# Editing a minibinder against a LysR-family regulator

The target, from a LysR-family DNA-binding transcriptional regulator of Pseudomonadota: MNQLDPLTAVAAPSRLDFDLLQTFVAICESGNFSKAAERVHRTPSAVSLQVKKLEEMLGRELFRREARSVTLTGDGEVLLGYARRMQKLCDETMHHFKLPPMEGRVRFGAPFDSGVVAIPELLSRFARTHPHVEVDVRLDSSTALRRRCLAGEIDLVLVSCDDGHTERMEIVHTEPLVWVGLRHGRAQGHSPLPLALADHGCSWRGRALAALDAAGVSYRISYSSEFCQGQIAAVRADLAIAPLPLSVVEPPLVCLDESTGLPPLGSYDVQLMRRVGAGPMADALALHITDCFRALRGRGARLFA

The starting 64-residue binder: MKKKKFKVRIHVSSSPGMNPLDKKFAKFIKERLQEAVKNGKADDLAEEIDRLAEEFEKELRKRR

Predicted structure:
């Protein structure tokens, strides 16, 4: 310890070690420190020290200190998002220089109610790095997209769902689901309560109706539209209220949850789901989708149109 | 002969029971999305969608 480099000393605390991030991702993906250790070819104690070093470097706890399972903190969830983006960018870099250009077709599905306005930018970015790929895009209900993905008919889907998560699903967005009405509108005062909903296949329809049933609120479907914009139009016309994402609430729309007459709806997730065996092309597209959602949130851009 | 260039095909699902306004919306979304992707521009797609929704609002008010 006899030689100090002033430049090295000044820069040392700010450097994020990629090997630590890879170990972190391995723990998250395997759900077990011992399995992660095998995956990265280290002892479990070495993996634990890597996690501790990462937490010290960031000044945040990434895992909860519970005995039963690997559980991320909120900061851990944030780091996982960044770490996955860095890994995929590294993979894309190597693919560009080392592997033959990707060719072929990838099948992508998105729901009517989310992601539509992001698709042009998403595909523009993907085209720059994958100029020989064909992308089939299907807009459909979340229920139909999930079914097609499970059946192997689509490689990658965005779905809005309120049920349990399965393997190969990743949350890309979460926001509150709220009752939306017209400011000073009359629809919210009617019994039965007039609703604007999609037909079957929209996950927040089921949650909304279950909440009304549990609260003993009488309702009827006064307008049916598969598109958020059609449901919003019915609300603006004072024909109905609707369960919608908080982010669509702009004047003259209001959130009715604060008026205390309606049951709470919680929050909902937009999830990215991969087909079993989807492969590197779907993985590359998934990275671009995740990055696009992150960029939209950072700009405050509207996710739903 | 050149290799194939990047290509996008867009399908917006519809059902026989879909109402007429939803059918117009699906057609509009498909056409505008195809244009936005082809031109590499996504500007104002959300605003175009909002304007069509306002037209639907006016139509719904007339039918009350």
């Amino acid at each position: 310890m006899n030689q100090l480099d002033p430049l090295t000393a000044v820069a040392a605390p700010s450097r994020l070690d990629f090997d630590l991030l890879q170990t972190f991702v391995a723990i998250c993906e395997s759900g077990n420190f011992s399995k992660a250790a095998e995956r990265v070819h280290r002892t479990p104690s070495a993996v634990s020290l890597q996690v501790k070093k990462l937490e010290e470097m960031l000044g945040r706890e990434l895992f909860r200190r519970e005995a039963r399972s690997v559980t991320l903190t909120g900061d851990g969830e944030v780091l996982l998002g960044y770490a996955r983006r860095m890994q995929k960018l590294c993979d894309e870099t190597m693919h560009h220089f080392k592997l033959p250009p990707m060719e072929g077709r990838v099948r992508f599905g998105a729901p009517f109610d989310s992601g539509v306005v992001a698709i042009p930018e998403l595909l523009s970015r993907f085209a720059r790095t994958h100029p020989h790929v064909e992308v089939d895009v299907r807009l459909d209900s979340s229920t139909a997209l999930r079914r097609r993905c499970l059946a192997g008919e689509i490689d990658l889907v965005l779905v809005s769902c309120d049920d349990g998560h399965t393997e190969r699903m990743e949350i890309v967005h979460t926001e509150p689901l709220v009752w939306v009405g017209l400011r000073h509108g009359r629809a919210q005062g009617h019994s039965p309560l007039p609703l604007a909903l999609a037909d079957h296949g929209c996950s927040w329809r089921g949650r909304a109706l279950a909440a009304l049933d549990a609260a003993g609120v009488s309702y009827r479907i006064s307008y049916s539209s598969e598109f958020c914009q059609g449901q919003i139009a019915a609300v603006r016309a004072d024909l109905a209220i609707a369960p919608l994402p908080l982010s669509v609430v702009e004047p003259p729309l209001v959130c009715l949850d604060e008026s205390t007459g309606l049951p709470p709806l919680g929050s909902y997730d937009v999830q990215l789901m991969r087909r079993v065996g989807a492969g590197p092309m779907a993985d590359a597209l998934a990275l671009h989708i995740t990055d696009c959602f992150r960029a939209l949130r950072g700009r405050g851009a509207r996710l739903f149109a | 002969m050149k290799k194939k260039k990047f290509k996008v095909r867009i399908h917006v699902s519809s059902s026989p029971g879909m109402n007429p306004l939803d059918k117009k919306f699906a057609k509009f979304i498909k056409e505008r999305l195809q244009e936005a992707v082809k031109n590499g521009k996504a500007d104002d797609l959300a605003e175009e969608i909002d304007r069509l929704a306002e037209e639907f609002e006016k139509e719904l008010r007339k039918r009350r």

The binder's strand pairs with the target's strand at V133 to L139, while its two helices lie across target residues around P120 and from Y223 to L239. Throughout, residues numbered up to 64 are the binder's, and those above 100 are the target's. Every structure and outcome here is computed, and none comes from an assay.

## D22L, L60Q, R64N

How would binding shift with D to L at position 22, L to Q at 60 and R to N at 64?

Result: It would probably weaken greatly.

The variant cannot be placed reliably on the target. Previously, D22 hydrogen-bonds to S225 and the E226 backbone, L60 nestles among Y223, A233, A234 and L239, and R64 bonds to the A237 backbone. Removing a polar anchor and putting an amide in a greasy patch could both hurt.

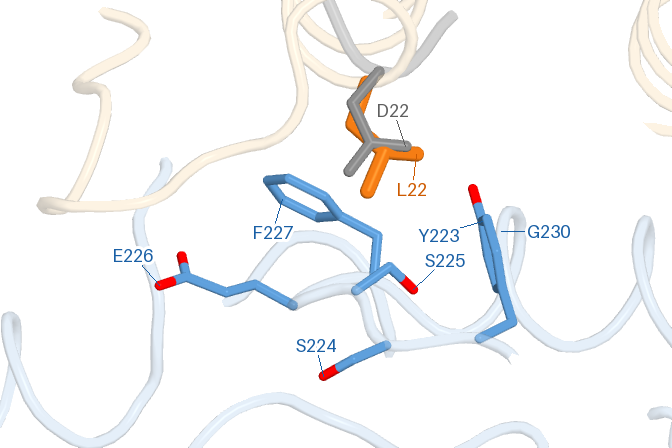
D to L at position 22 near target S225, E226 and F227, with the old side chain gray, the new orange and target residues blue. Throughout, dashed lines are the polar contacts of just the one model drawn; the text counts only contacts that most of the models share.

## A42R, F56E

Do A to R at position 42 and F to E at 56 make the binder stickier?

Result: No, it is predicted to be about equally sticky.

Position 42 loses its contact with P120. On the second helix, E56 hydrogen-bonds to Y223, where F56 only grazed A233. Gain and loss may cancel, and the starting design stays.

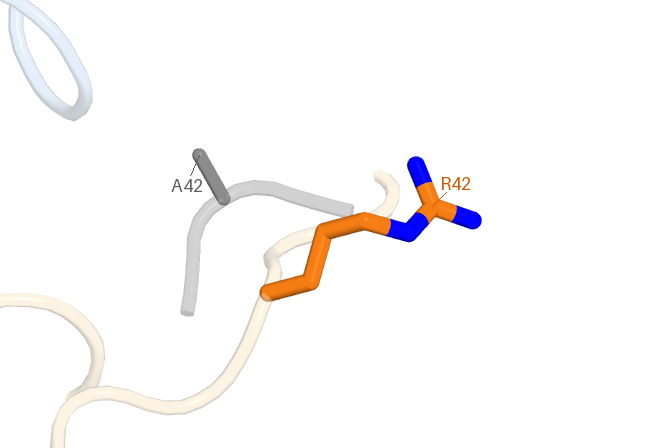
A to R at position 42, with the old binder overlaid on the new pose and no target residue close enough to draw.

## L45Y, E57V, L60I

How would L to Y at position 45, E to V at 57 and L to I at 60 change engagement?

Result: They are predicted to strengthen it.

All three lie on the second helix. Y45 gives up V117, keeps P120 and adds a hydrogen bond to the V116 backbone. V57 loses a salt bridge to R236 but still rests against it, and I60 adds A237 to leucine's contacts. Compact, branched side chains plausibly suit this alanine-rich surface, though the credit is shared. This variant becomes the running best.

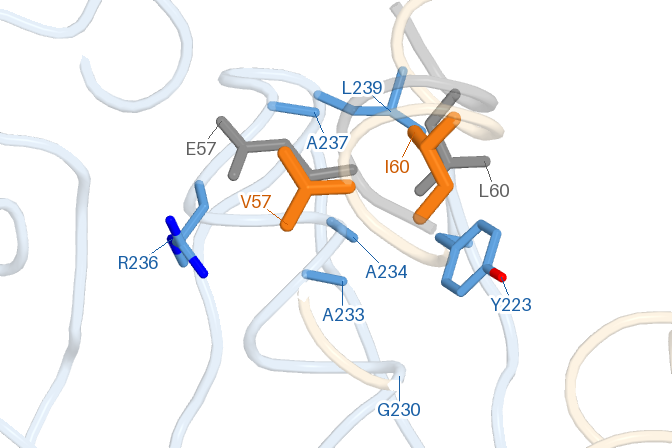
L to I at position 60 and E to V at 57, near target Y223, A233, A234, R236, A237 and L239.

## S13A, I49E, I60F

Do S to A at position 13, I to E at 49 and I to F at 60 improve, impair or maintain binding?

Result: They likely impair it severely.

Just past the strand, A13 lacks the hydroxyl that bonded to R138 and D140. E49 only brushes V116 and Q229, where isoleucine sat snugly. F60 keeps Y223 and L239 but loses the target's alanines, suggesting that a ring fits poorly.

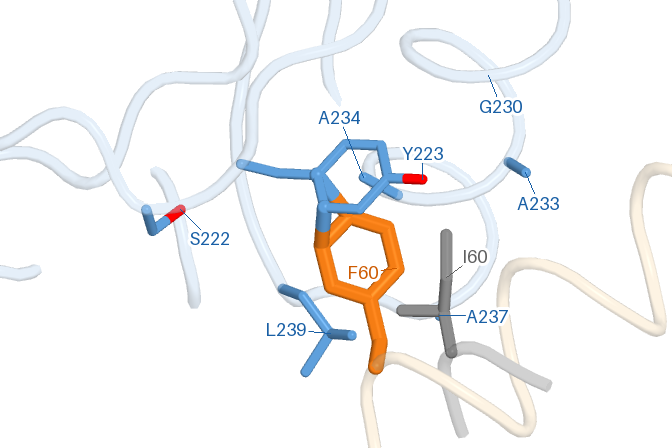
I to F at position 60, near target Y223, A233, A234, A237 and L239.

## K4M, F56H

What is the net effect of K to M at position 4 and F to H at 56?

Result: A large predicted loss in binding.

In the opening loop, M4 loses a backbone hydrogen bond to H132. F56, which in the running best covers Q229, G230 and A233, becomes a histidine bonded to Y223. Losing that cover may matter, although glutamate was tolerated when F56 made little contact.

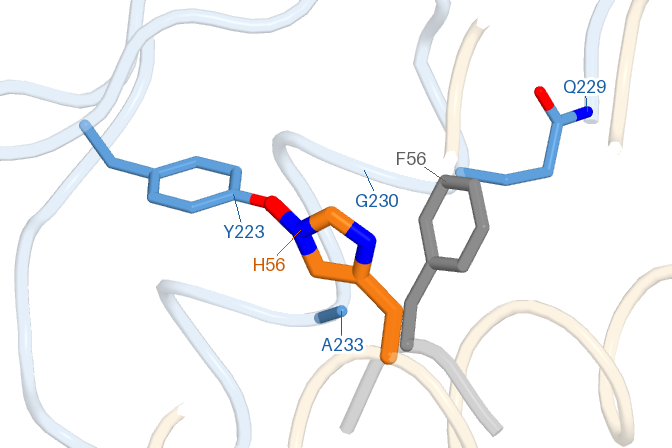
F to H at position 56, near target Y223, Q229, G230 and A233.

## H11W, V37Q, I60W

How do H to W at position 11, V to Q at 37 and I to W at 60 alter the interaction?

Result: The modelled interaction is greatly diminished.

W11 preserves strand pairing but loses histidine's hydrogen bond to R138. On the first helix, Q37 abandons hydrophobic P120 and L123. W60, like phenylalanine, misses the alanines, again hinting at too much bulk.

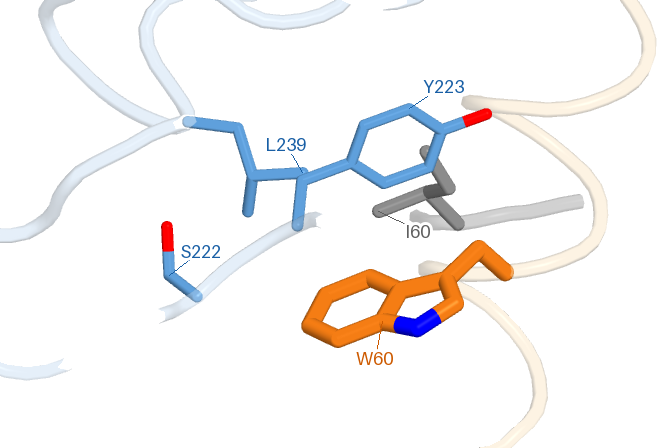
I to W at position 60 near target S222, Y223 and L239, with the old binder overlaid on the new pose.

## R9K, A26M, R61F

How would binding shift with R to K at position 9, A to M at 26 and R to F at 61?

Result: It would likely weaken.

On the strand, K9 keeps the positive charge but loses the salt bridge to E134, perhaps through shorter reach. F61 cannot reproduce arginine's hydrogen bond to the R236 backbone. M26 meets F227 more fully than alanine did, apparently without compensating.

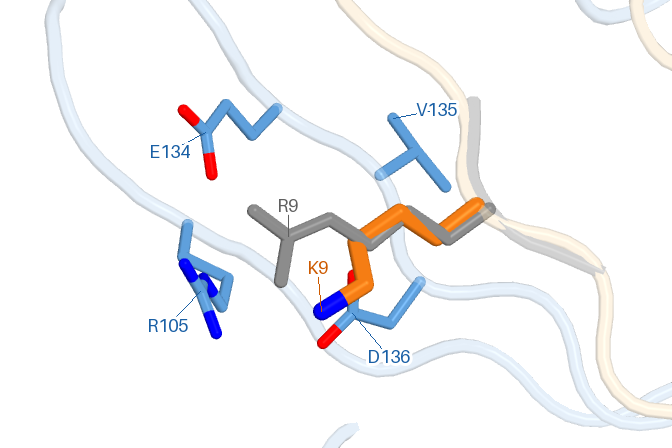
R to K at position 9, near target R105, E134 and D136.

## R9D, D22M, R61Y

Do R to D at position 9, D to M at 22 and R to Y at 61 make the binder stickier?

Result: No, it is predicted to be far less sticky.

D9 loses the salt bridge and brings negative charge toward acidic E134 and D136. M22 retains F227 but drops the bonds to S225 and E226. Y61 trades R236 and A237 for L239. Any of these lost polar contacts could contribute.

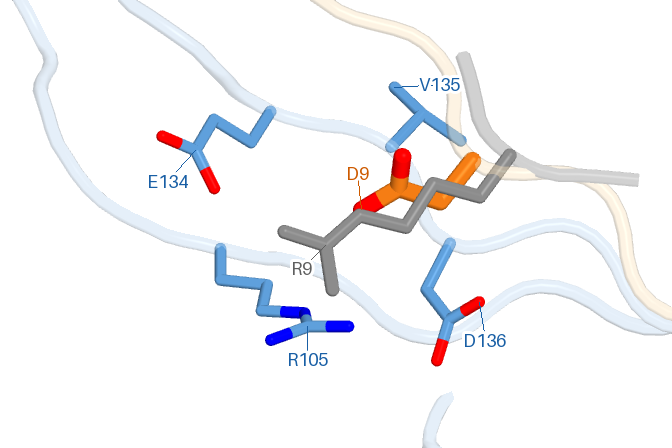
R to D at position 9, near target R105, E134 and D136.

## L33G, R64Q

How would L to G at position 33 and R to Q at 64 change engagement?

Result: They are expected to strengthen it.

On the first helix, G33 gives up leucine's contact with I119 and just skims P120. At the chain's end, Q64 exchanges a bond to the A237 backbone for contact with L239. Binder V12 also regains F112. These contacts do not clearly explain the gain, but both edits enter the running best.

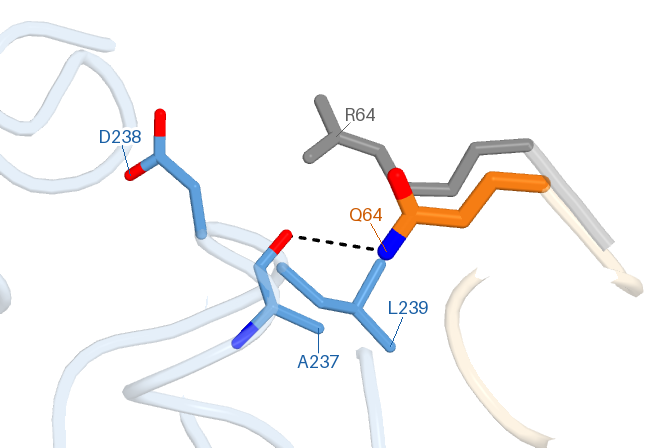
R to Q at position 64, near target A237, D238 and L239.

## H11K, V37I, A42R

Do H to K at position 11, V to I at 37 and A to R at 42 improve, impair or maintain binding?

Result: They likely impair it.

K11 replaces a hydrogen bond to R138 with a positive charge beside it. I37 keeps valine's partners, P120 and L123, while R42 moves from E121 to P120 and V117, bonding to the latter's backbone. Repulsion at R138 is one possible cost.

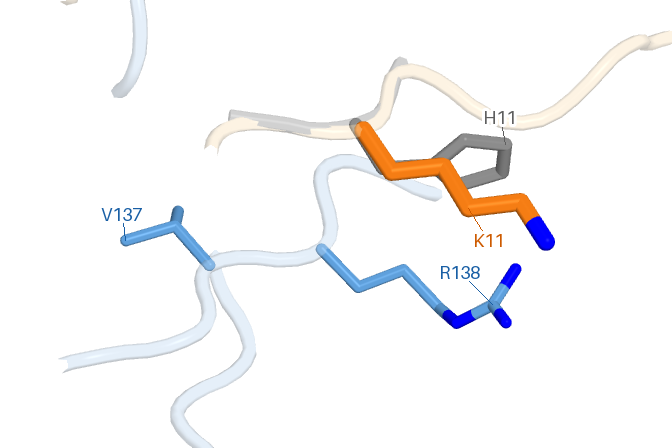
H to K at position 11, near target V137 and R138.

## R9M, S15A, Y45N

What is the net effect of R to M at position 9, S to A at 15 and Y to N at 45?

Result: A large predicted loss in binding.

M9 keeps the backbone pairing but cannot form salt bridges with E134 and D136. The smaller N45 loses P120 and the hydrogen bond to V116. In the loop, A15 touches E226 as serine did, so positions 9 and 45 are the likelier causes.

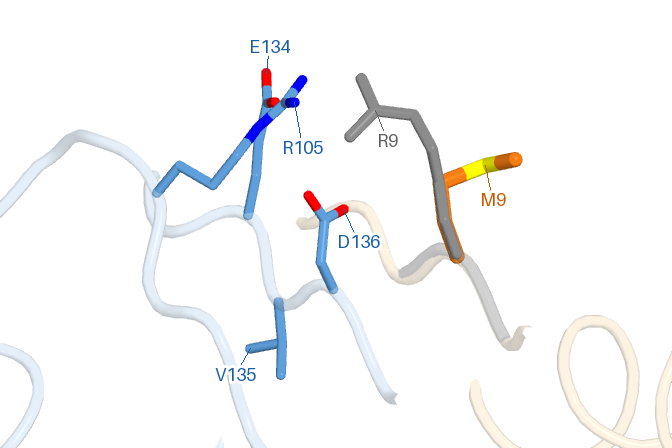
R to M at position 9, near target R105, E134 and D136.

## H11K, A42R, A53V

How do H to K at position 11, A to R at 42 and A to V at 53 alter the interaction?

Result: The modelled interaction is essentially unaltered.

K11 again sits beside R138 without histidine's bond, R42 finds no lasting partner, and V53 meets Q229 as alanine did. Lysine at 11 can therefore be tolerated. The earlier decline may involve I37, or V53 may compensate here; the contacts do not decide. The running best stays.

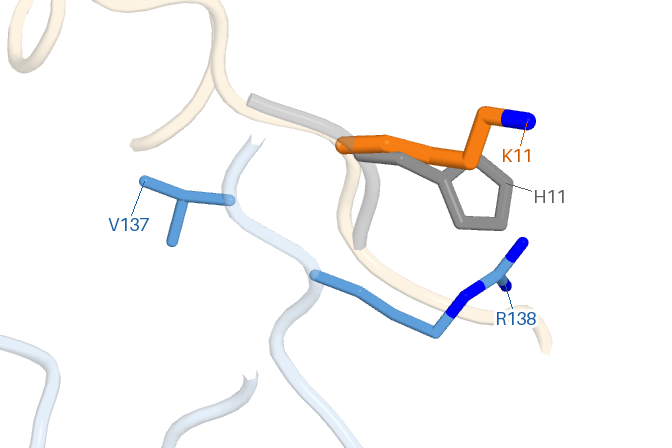
H to K at position 11, near target V137 and R138.

## L21F, E54D

How would binding shift with L to F at position 21 and E to D at 54?

Result: It would probably not shift.

L21 only grazed Y223, and F21 makes no consistent contact. D54 preserves the salt bridge to R236, suggesting that either acid serves. Neither edit is kept.

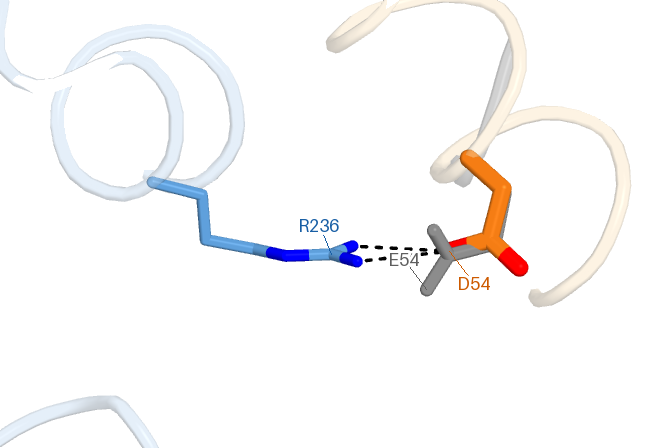
E to D at position 54, near target R236.

## K3Y, F25V, F56T

Do K to Y at position 3, F to V at 25 and F to T at 56 make the binder stickier?

Result: No, it is predicted to be less sticky.

Y3 loosens the contact with H132. V25 keeps F227 but loses V116 and Q229, and T56 keeps A233 but loses Q229 and G230. The smaller side chains probably leave gaps that the rings filled.

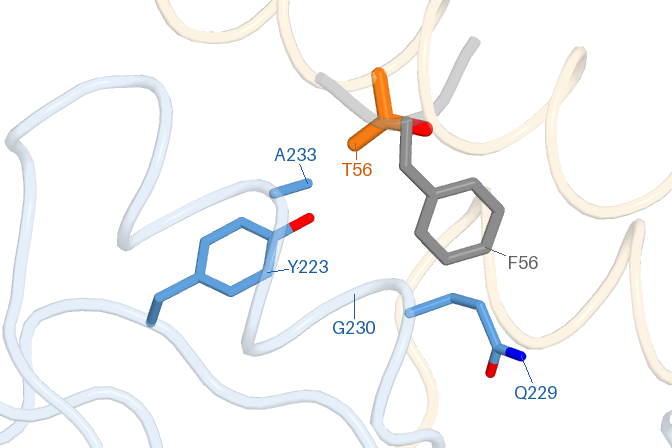
F to T at position 56, near target Y223, Q229, G230 and A233.

## The final design

The overall best carries G33, Y45, V57, I60 and Q64. It is predicted to bind far better than the start, with a confidently modelled interface.

Its sequence: MKKKKFKVRIHVSSSPGMNPLDKKFAKFIKERGQEAVKNGKADDYAEEIDRLAEEFVKEIRKRQ

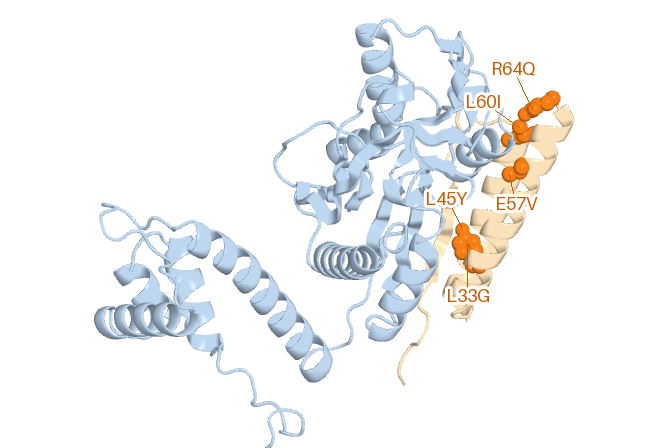
The final complex, target pale blue and binder pale orange, with side chains that differ from the start as orange spheres.

## What this target wants

Because the edits come in groups, each preference is an inference. The predictions favor a binder strand paired with target V133 to L139, with arginine at 9 reaching E134 and D136 and a hydroxyl at 13 for R138 and D140. They also favor D22 for S225 and E226, an acid at 54 for R236, and R61 for the R236 backbone.

For packing, they favor rings at 25 and 56 around Q229, tyrosine at 45 by V116 and P120, and compact hydrophobic residues at 37, 49, 57 and 60. Positions 21 and 42 appear more forgiving. They argue against aromatic or polar residues at 60, polar residues at 37 and 49, and replacing R9 or D22.